Fitting a minibinder to a TusA family sulfurtransferase

A single cysteine, the only one in our target, sits in a loop just ahead of a helix that mixes greasy side chains with arginines. The target is a TusA family sulfurtransferase from Alphaproteobacteria, and a 90-residue minibinder faces this site with a sheet of strands. Nothing here is measured in a laboratory: structures and effects on binding are all computational predictions.

Here is the target: MIENSDQQRALLAHQTLDISHESCPMTFVRTRLALDRLPIGQVLLVLLQGAEPIANVPRASASLGHEIVEMALGSDGITRLWIRKSAPR

And here is the starting binder: MDIIEKIKKIVKKVLEEFPEELSGFINSPEADIDVYYEKKIEDGKTYLYFLVYMRNKKSEKYYIIAFRVYPEENEDFEDNFSFEEFEIIQ

Predicted structure:
């Protein structure tokens, strides 16, 4: 039984946001909008490209109190970022 | 005047441009206003790109104002900027 792989594949996003063609600060602002509208506990998948958004979006989302669940570079060159909505601080 | 005070002055001028759409929203005690900006260079010109994020948690309404400021020769750009692009996202 492949427990870790199956559980990691079950990292389902409740919403997906593709900002892979955006630049900062719009990348984070659109991510914040999606997170603010997402129910607490749900997961947002963000598609990122470029060194600046890849560094800034997870850092800024965490500073707002959300959980960075996983971040992975895909074979398509797109970085995938799973963020769980947490209660505001 | 420091950079934060300059930003506040610019945001105030922008919000005064659209008072009826935003006045009831931004005067609400449930309203949050956050400003994001980044310096950008395009075609050899430097500008500041602003995003003013506004939310009202009670009504679940959101506004984002995007605009550019082109600093002139000195640091008093808050008095010498012009609106070139303006967008309200709701």
């Amino acid at each position: 039984m492949i427990e870790n792989s199956d559980q990691q594949r079950a990292l389902l996003a409740h919403q997906t946001l593709d900002i892979s063609h955006e630049s900062c600060p719009m990348t984070f602002v659109r991510t914040r909008l999606a997170l603010d509208r997402l129910p607490i506990g749900q997961v947002l998948l963000v598609l990122l490209q470029g060194a600046e958004p890849i560094a800034n979006v997870p850092r800024a989302s965490a500073s707002l109190g959300h959980e960075i669940v996983e971040m992975a570079l895909g074979s398509d060159g797109i970085t995938r970022l799973w963020i769980r909505k947490s209660a505001p601080r | 005047m420091d950079i934060i005070e300059k930003i506040k002055k610019i945001v105030k001028k922008v919000l005064e441009e659209f008072p009826e759409e935003l006045s009831g929203f931004i005067n609400s005690p449930e309203a949050d206003i956050d400003v994001y900006y980044e310096k950008k260079i395009e075609d050899g010109k430097t500008y500041l790109y602003f995003l003013v994020y506004m939310r009202n948690k009670k009504s679940e309404k959101y506004y984002i104002i995007a605009f550019r400021v082109y600093p002139e020769e000195n640091e008093d750009f808050e008095d010498n900027f012009s609106f070139e692009e303006f967008e309200i996202i709701q």

Each round makes its swaps on the current lead, the best design so far, and is compared with it.

We begin with E38L and Y62F together. The binder's Glu38, on its first strand, rests against target Cys24, near the like-charged Glu52. Its Tyr62, on the third strand, lies against target Leu33, Asp36 and Arg37 and hydrogen-bonds to the Asp36 backbone. The pair ranks far worse, and no reliable complex emerges. Both swaps remove polar groups, but we cannot separate their effects. The starting design remains the current lead.

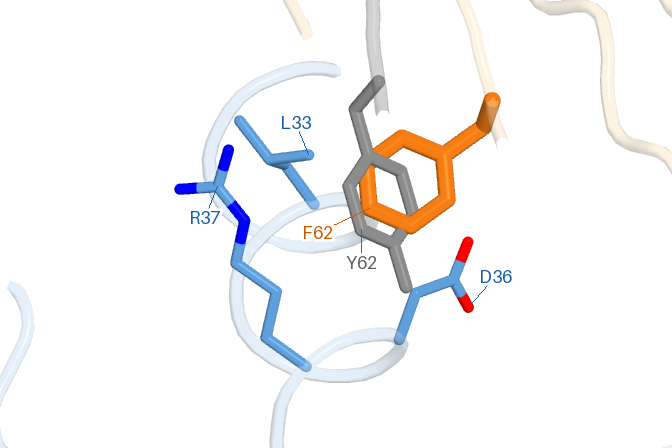
Y62F beside target Leu33, Asp36 and Arg37, with the old side chain gray, the new one orange and target residues blue. Throughout, dashed lines are the polar contacts of just the one model drawn; a bond that most other predictions lack is treated as absent in the text.

Next is L51A, on the second strand, where the binder's leucine presses on target Pro25, Met26 and Val29. This swap comes out ahead in the prediction and is kept. Alanine only grazes those residues, but binder Tyr49 and Ile64 now reach Met26, while Tyr62 loses its hydrogen bond. Perhaps a smaller side chain lets its neighbors settle against the helix.

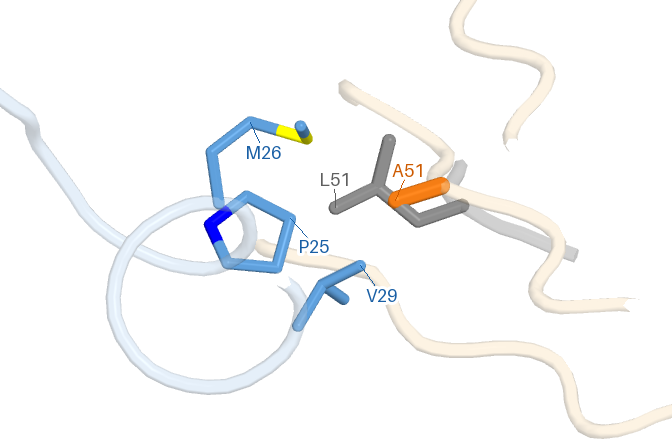
L51A with target Pro25, Met26 and Val29.

On the third strand, A66V replaces an alanine that just brushes target Met26. It underperforms in silico and is dropped. Valine does pack against the methionine, so added contact is no guarantee of improvement; its branched side chain may crowd the spot.

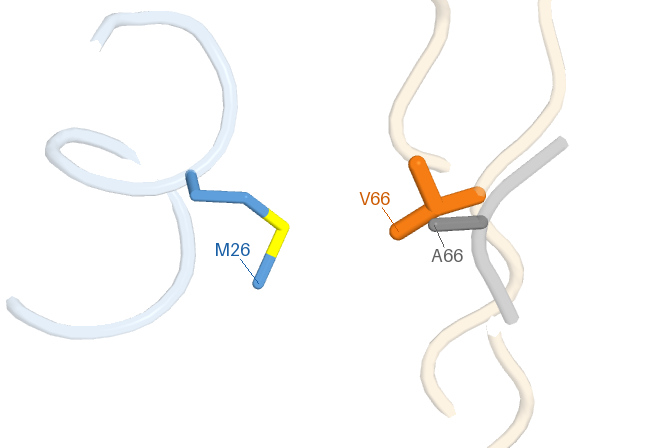
A66V with target Met26.

E87R takes us to the fourth strand, where the binder's glutamate forms a salt bridge with target Arg30. The swap is computed to be highly unfavorable. The new arginine sits near Arg30, and the likely cost is losing the bridge, with repulsion in its place.

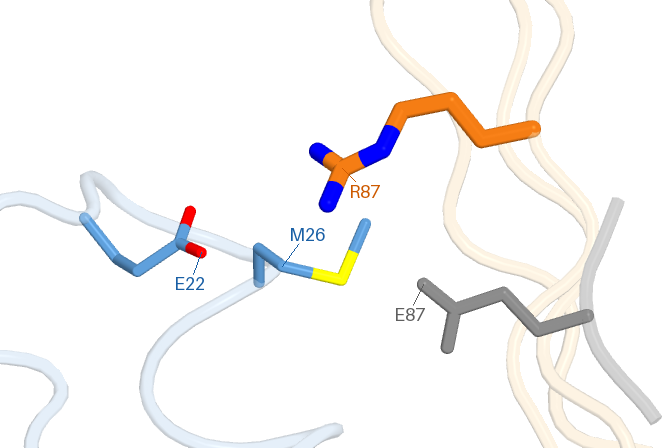
E87R with target Glu22 and Met26, the old binder superimposed on the new pose.

Q90N shortens the binder's last residue, which makes a backbone hydrogen bond with target Arg37. The variant ranks better and becomes the current lead. Asparagine keeps the same bond, so the contacts offer no explanation.

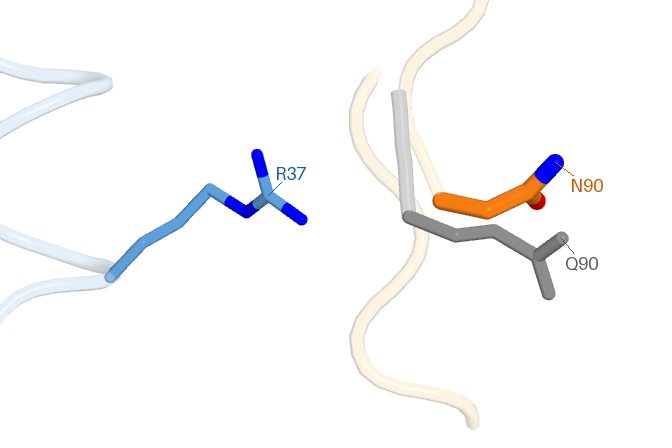
Q90N with target Arg37.

Now consider Y53R. This second-strand tyrosine lies against target Arg32 and Leu33 and hydrogen-bonds to Asp36. The swap falls far behind in the prediction, leaving no dependable pose to inspect. Arginine might in principle pair with Asp36, but it probably cannot replace the packing of a flat ring.

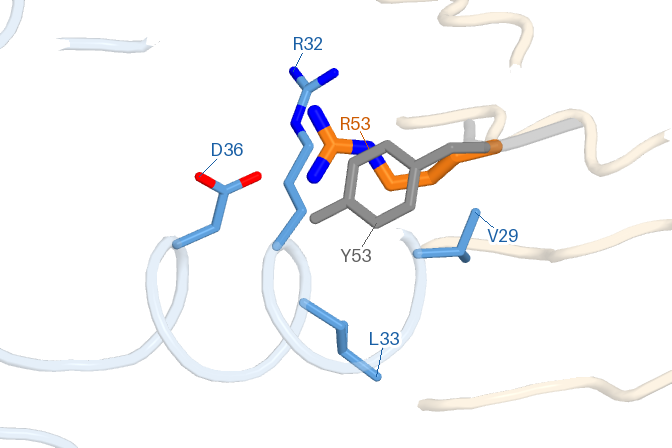
Y53R, overlaid on the earlier pose, with target Val29, Arg32, Leu33 and Asp36.

The following round combines Y63A, on the third strand, with E72D, in a loop. Neither old residue has a lasting contact with the target. Together they outperform the current lead in silico, and both are carried forward. The new residues make no steady contact either, although binder Arg55 now packs against target Asp36 and binder Glu85 lies near the like-charged target Glu22. The effect may be indirect, and we cannot credit either swap alone.

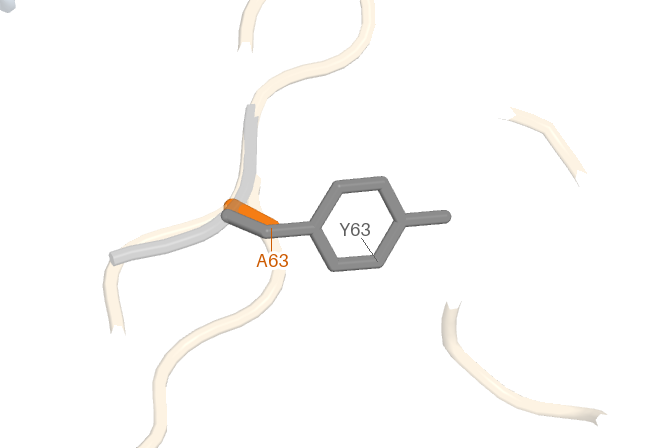
Y63A, with no target residue near enough to draw.

Another pair is L22V and Y49Q. The binder's Leu22 is a loop residue without steady target contact, while its second-strand Tyr49 covers target Pro25 and Met26. The combination ranks worse and is set aside. Val22 remains out of contact, and Gln49 keeps Pro25 but loses Met26. Binder Lys40 trades its hydrogen bond to target Ser23 for a salt bridge with Glu52, among other shifts. Losing the ring over Met26 is a plausible cause, though that swap is not tested alone.

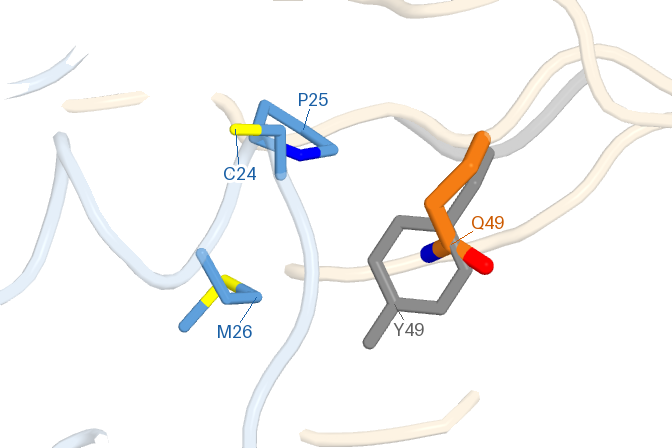
Y49Q with target Cys24, Pro25 and Met26.

Then come Y53A and E87W, replacing the tyrosine that meets target Arg32, Leu33 and Asp36 and the glutamate that pairs with Arg30. The result is computed to be strongly unfavorable, with no trustworthy binding arrangement. Each position has already proved sensitive alone, so either loss could be responsible.

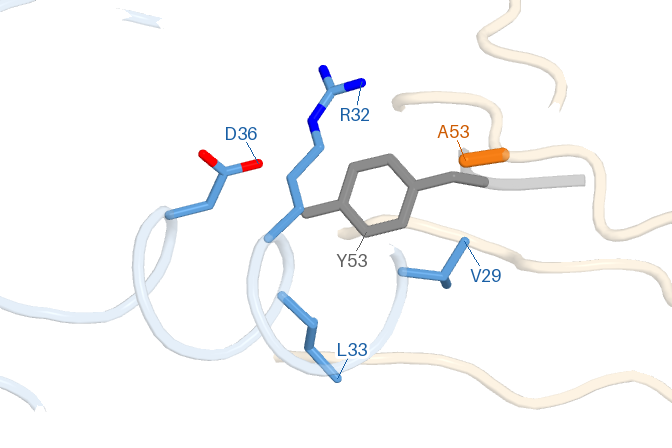
Y53A, overlaid on the earlier pose, with target Val29, Arg32, Leu33 and Asp36.

With E38A we return to the binder glutamate that now touches target Cys24 and Pro25, close to Glu52. It ranks about level, so the current lead stands. Alanine keeps only the Cys24 contact and removes the like charge. These effects may cancel, or neither may matter much.

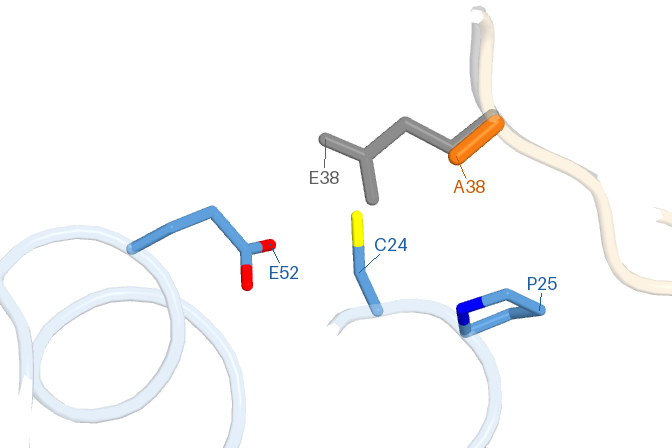
E38A with target Cys24, Pro25 and Glu52.

E38D shortens that same glutamate beside target Cys24 and Pro25 while keeping its charge. The prediction is essentially unchanged. Aspartate loses the packing and stays near Glu52, which suggests that the packing contributes little.

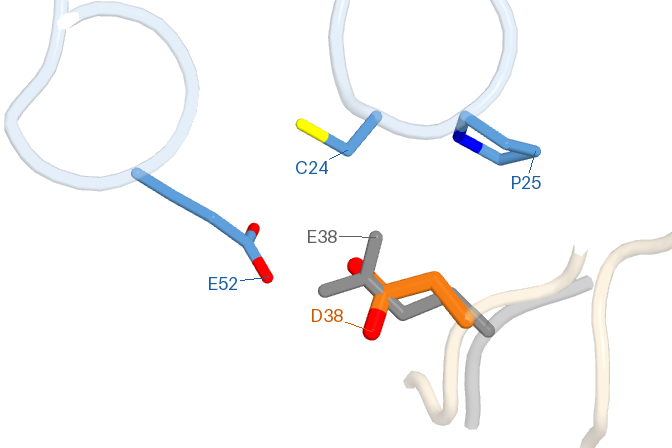
E38D with target Cys24, Pro25 and Glu52.

S23A alters the binder's own Ser23, a loop residue with no regular target contact. The variant performs much like the current lead in silico. Alanine finds no partner either, so the hydroxyl seems dispensable.

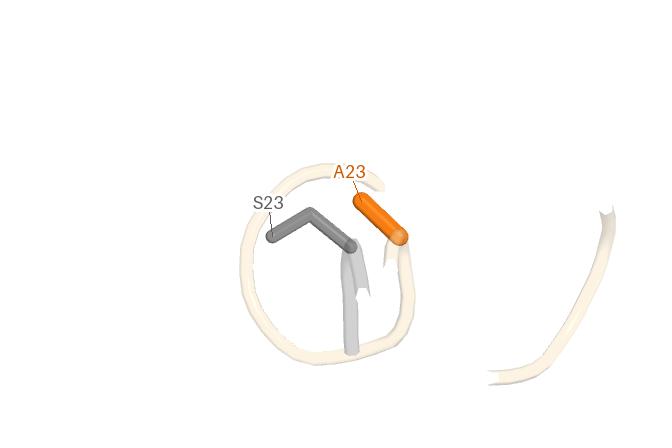
S23A in the binder, with no target residue within drawing range.

Near the binder's N-terminus, D2S replaces an aspartate that has no steady hold on the target. It comes out even in the prediction. Serine also stays clear, and charge here apparently matters little.

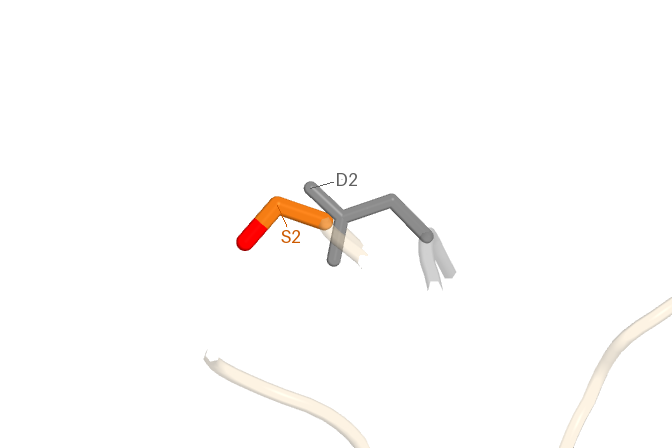
D2S, with no target residue close enough to show.

E38M puts a long, uncharged side chain in place of the glutamate by target Cys24, Pro25 and Glu52. It ranks about the same. Methionine packs on Cys24 and Glu52, with no apparent benefit. This tolerance casts some suspicion on Y62F in the opening round, but leucine at 38 is never tried alone, and Tyr62 later loses its hydrogen bond in a design that ranks better.

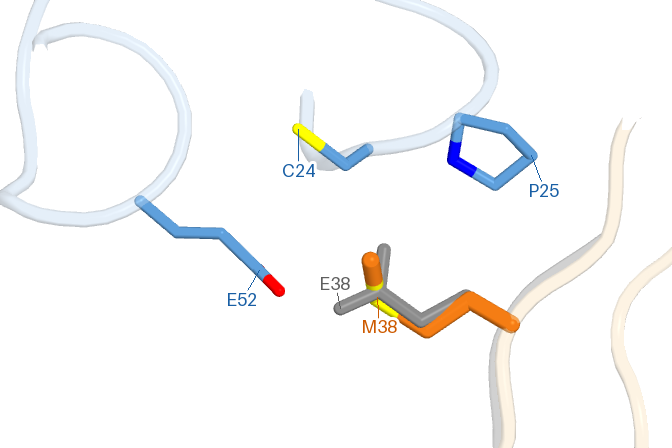
E38M with target Cys24, Pro25 and Glu52.

On the fourth strand, E85S removes a glutamate that bridges to target Arg30 while lying near target Glu22. The swap is computed to be neutral. Serine has no steady contact, so an attraction and a repulsion go together, possibly offsetting each other.

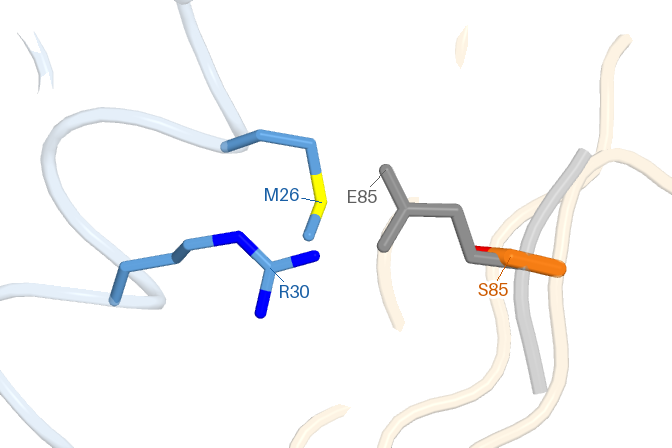
E85S with target Met26 and Arg30.

Two positions along, E87F replaces the other glutamate paired with target Arg30. It underperforms badly in silico, and no convincing pose remains. Arginine and phenylalanine each rank far worse here on their own, pointing to the lost carboxylate as the shared cause.

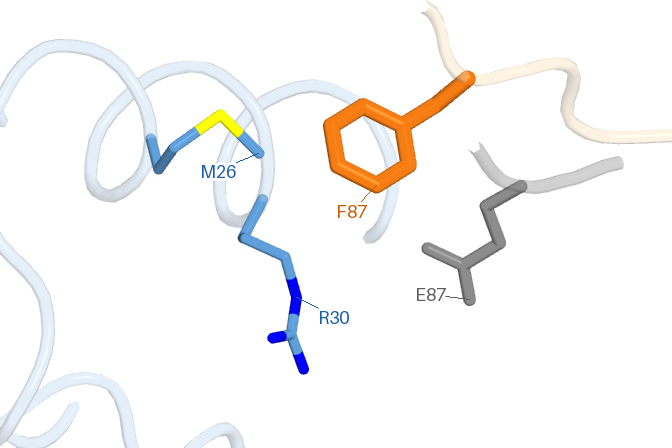
E87F with target Met26 and Arg30.

E75G removes the side chain of a binder loop glutamate that makes no consistent target contact. The ranking hardly moves, and the swap is not kept. Glycine makes no steady contact either, as fits a position outside the interface.

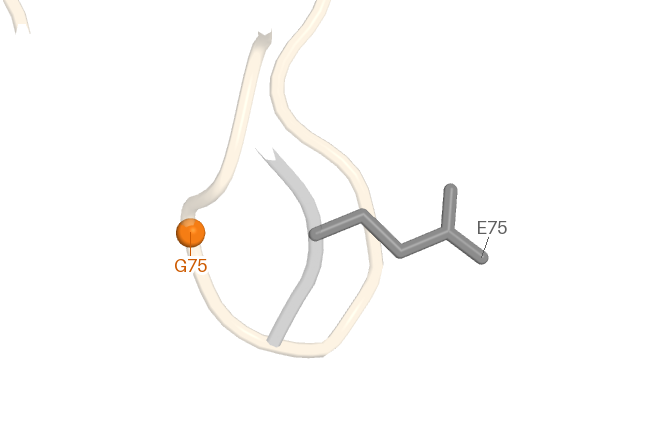
E75G, the old binder superimposed on the new pose, with no target residue near enough to draw.

The best design overall therefore carries L51A, Y63A, E72D and Q90N. It ranks far better than the start, and its interface is predicted with confidence.

Its sequence is: MDIIEKIKKIVKKVLEEFPEELSGFINSPEADIDVYYEKKIEDGKTYLYFAVYMRNKKSEKYAIIAFRVYPDENEDFEDNFSFEEFEIIN

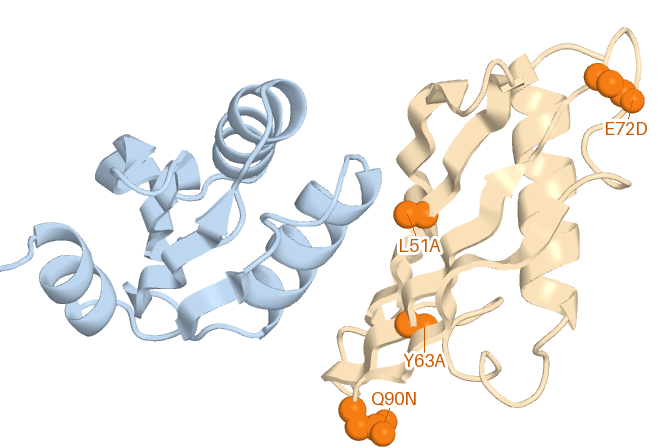
The final complex, with the target pale blue, the binder pale orange and side chains that differ from the start as orange spheres.

So what does this target want? The predictions favor an acidic side chain at binder position 87, facing target Arg30, and a tyrosine at 53, lying against Arg32 and Leu33 and bonding to Asp36. Near target Pro25 and Met26 they favor alanine over larger side chains at binder positions 51 and 66. Less certainly, they support keeping the tyrosines at 49, over Pro25 and Met26, and at 62, along Leu33, Asp36 and Arg37.

Other modelled contacts are never tested by a swap. Binder Asp34 and Arg55 form salt bridges with target Arg32 and Asp36, respectively, and binder Lys40 hydrogen-bonds to the cysteine's loop. Binder Tyr36, Ile64 and Ile89 supply packing along the target helix.

There is latitude at binder position 38, beside the cysteine, as well as at 85 and the loop positions 2, 23 and 75. What the predictions disfavor is giving up the acid at 87 or the tyrosine at 53, and filling the space around target Met26 simply to gain contact.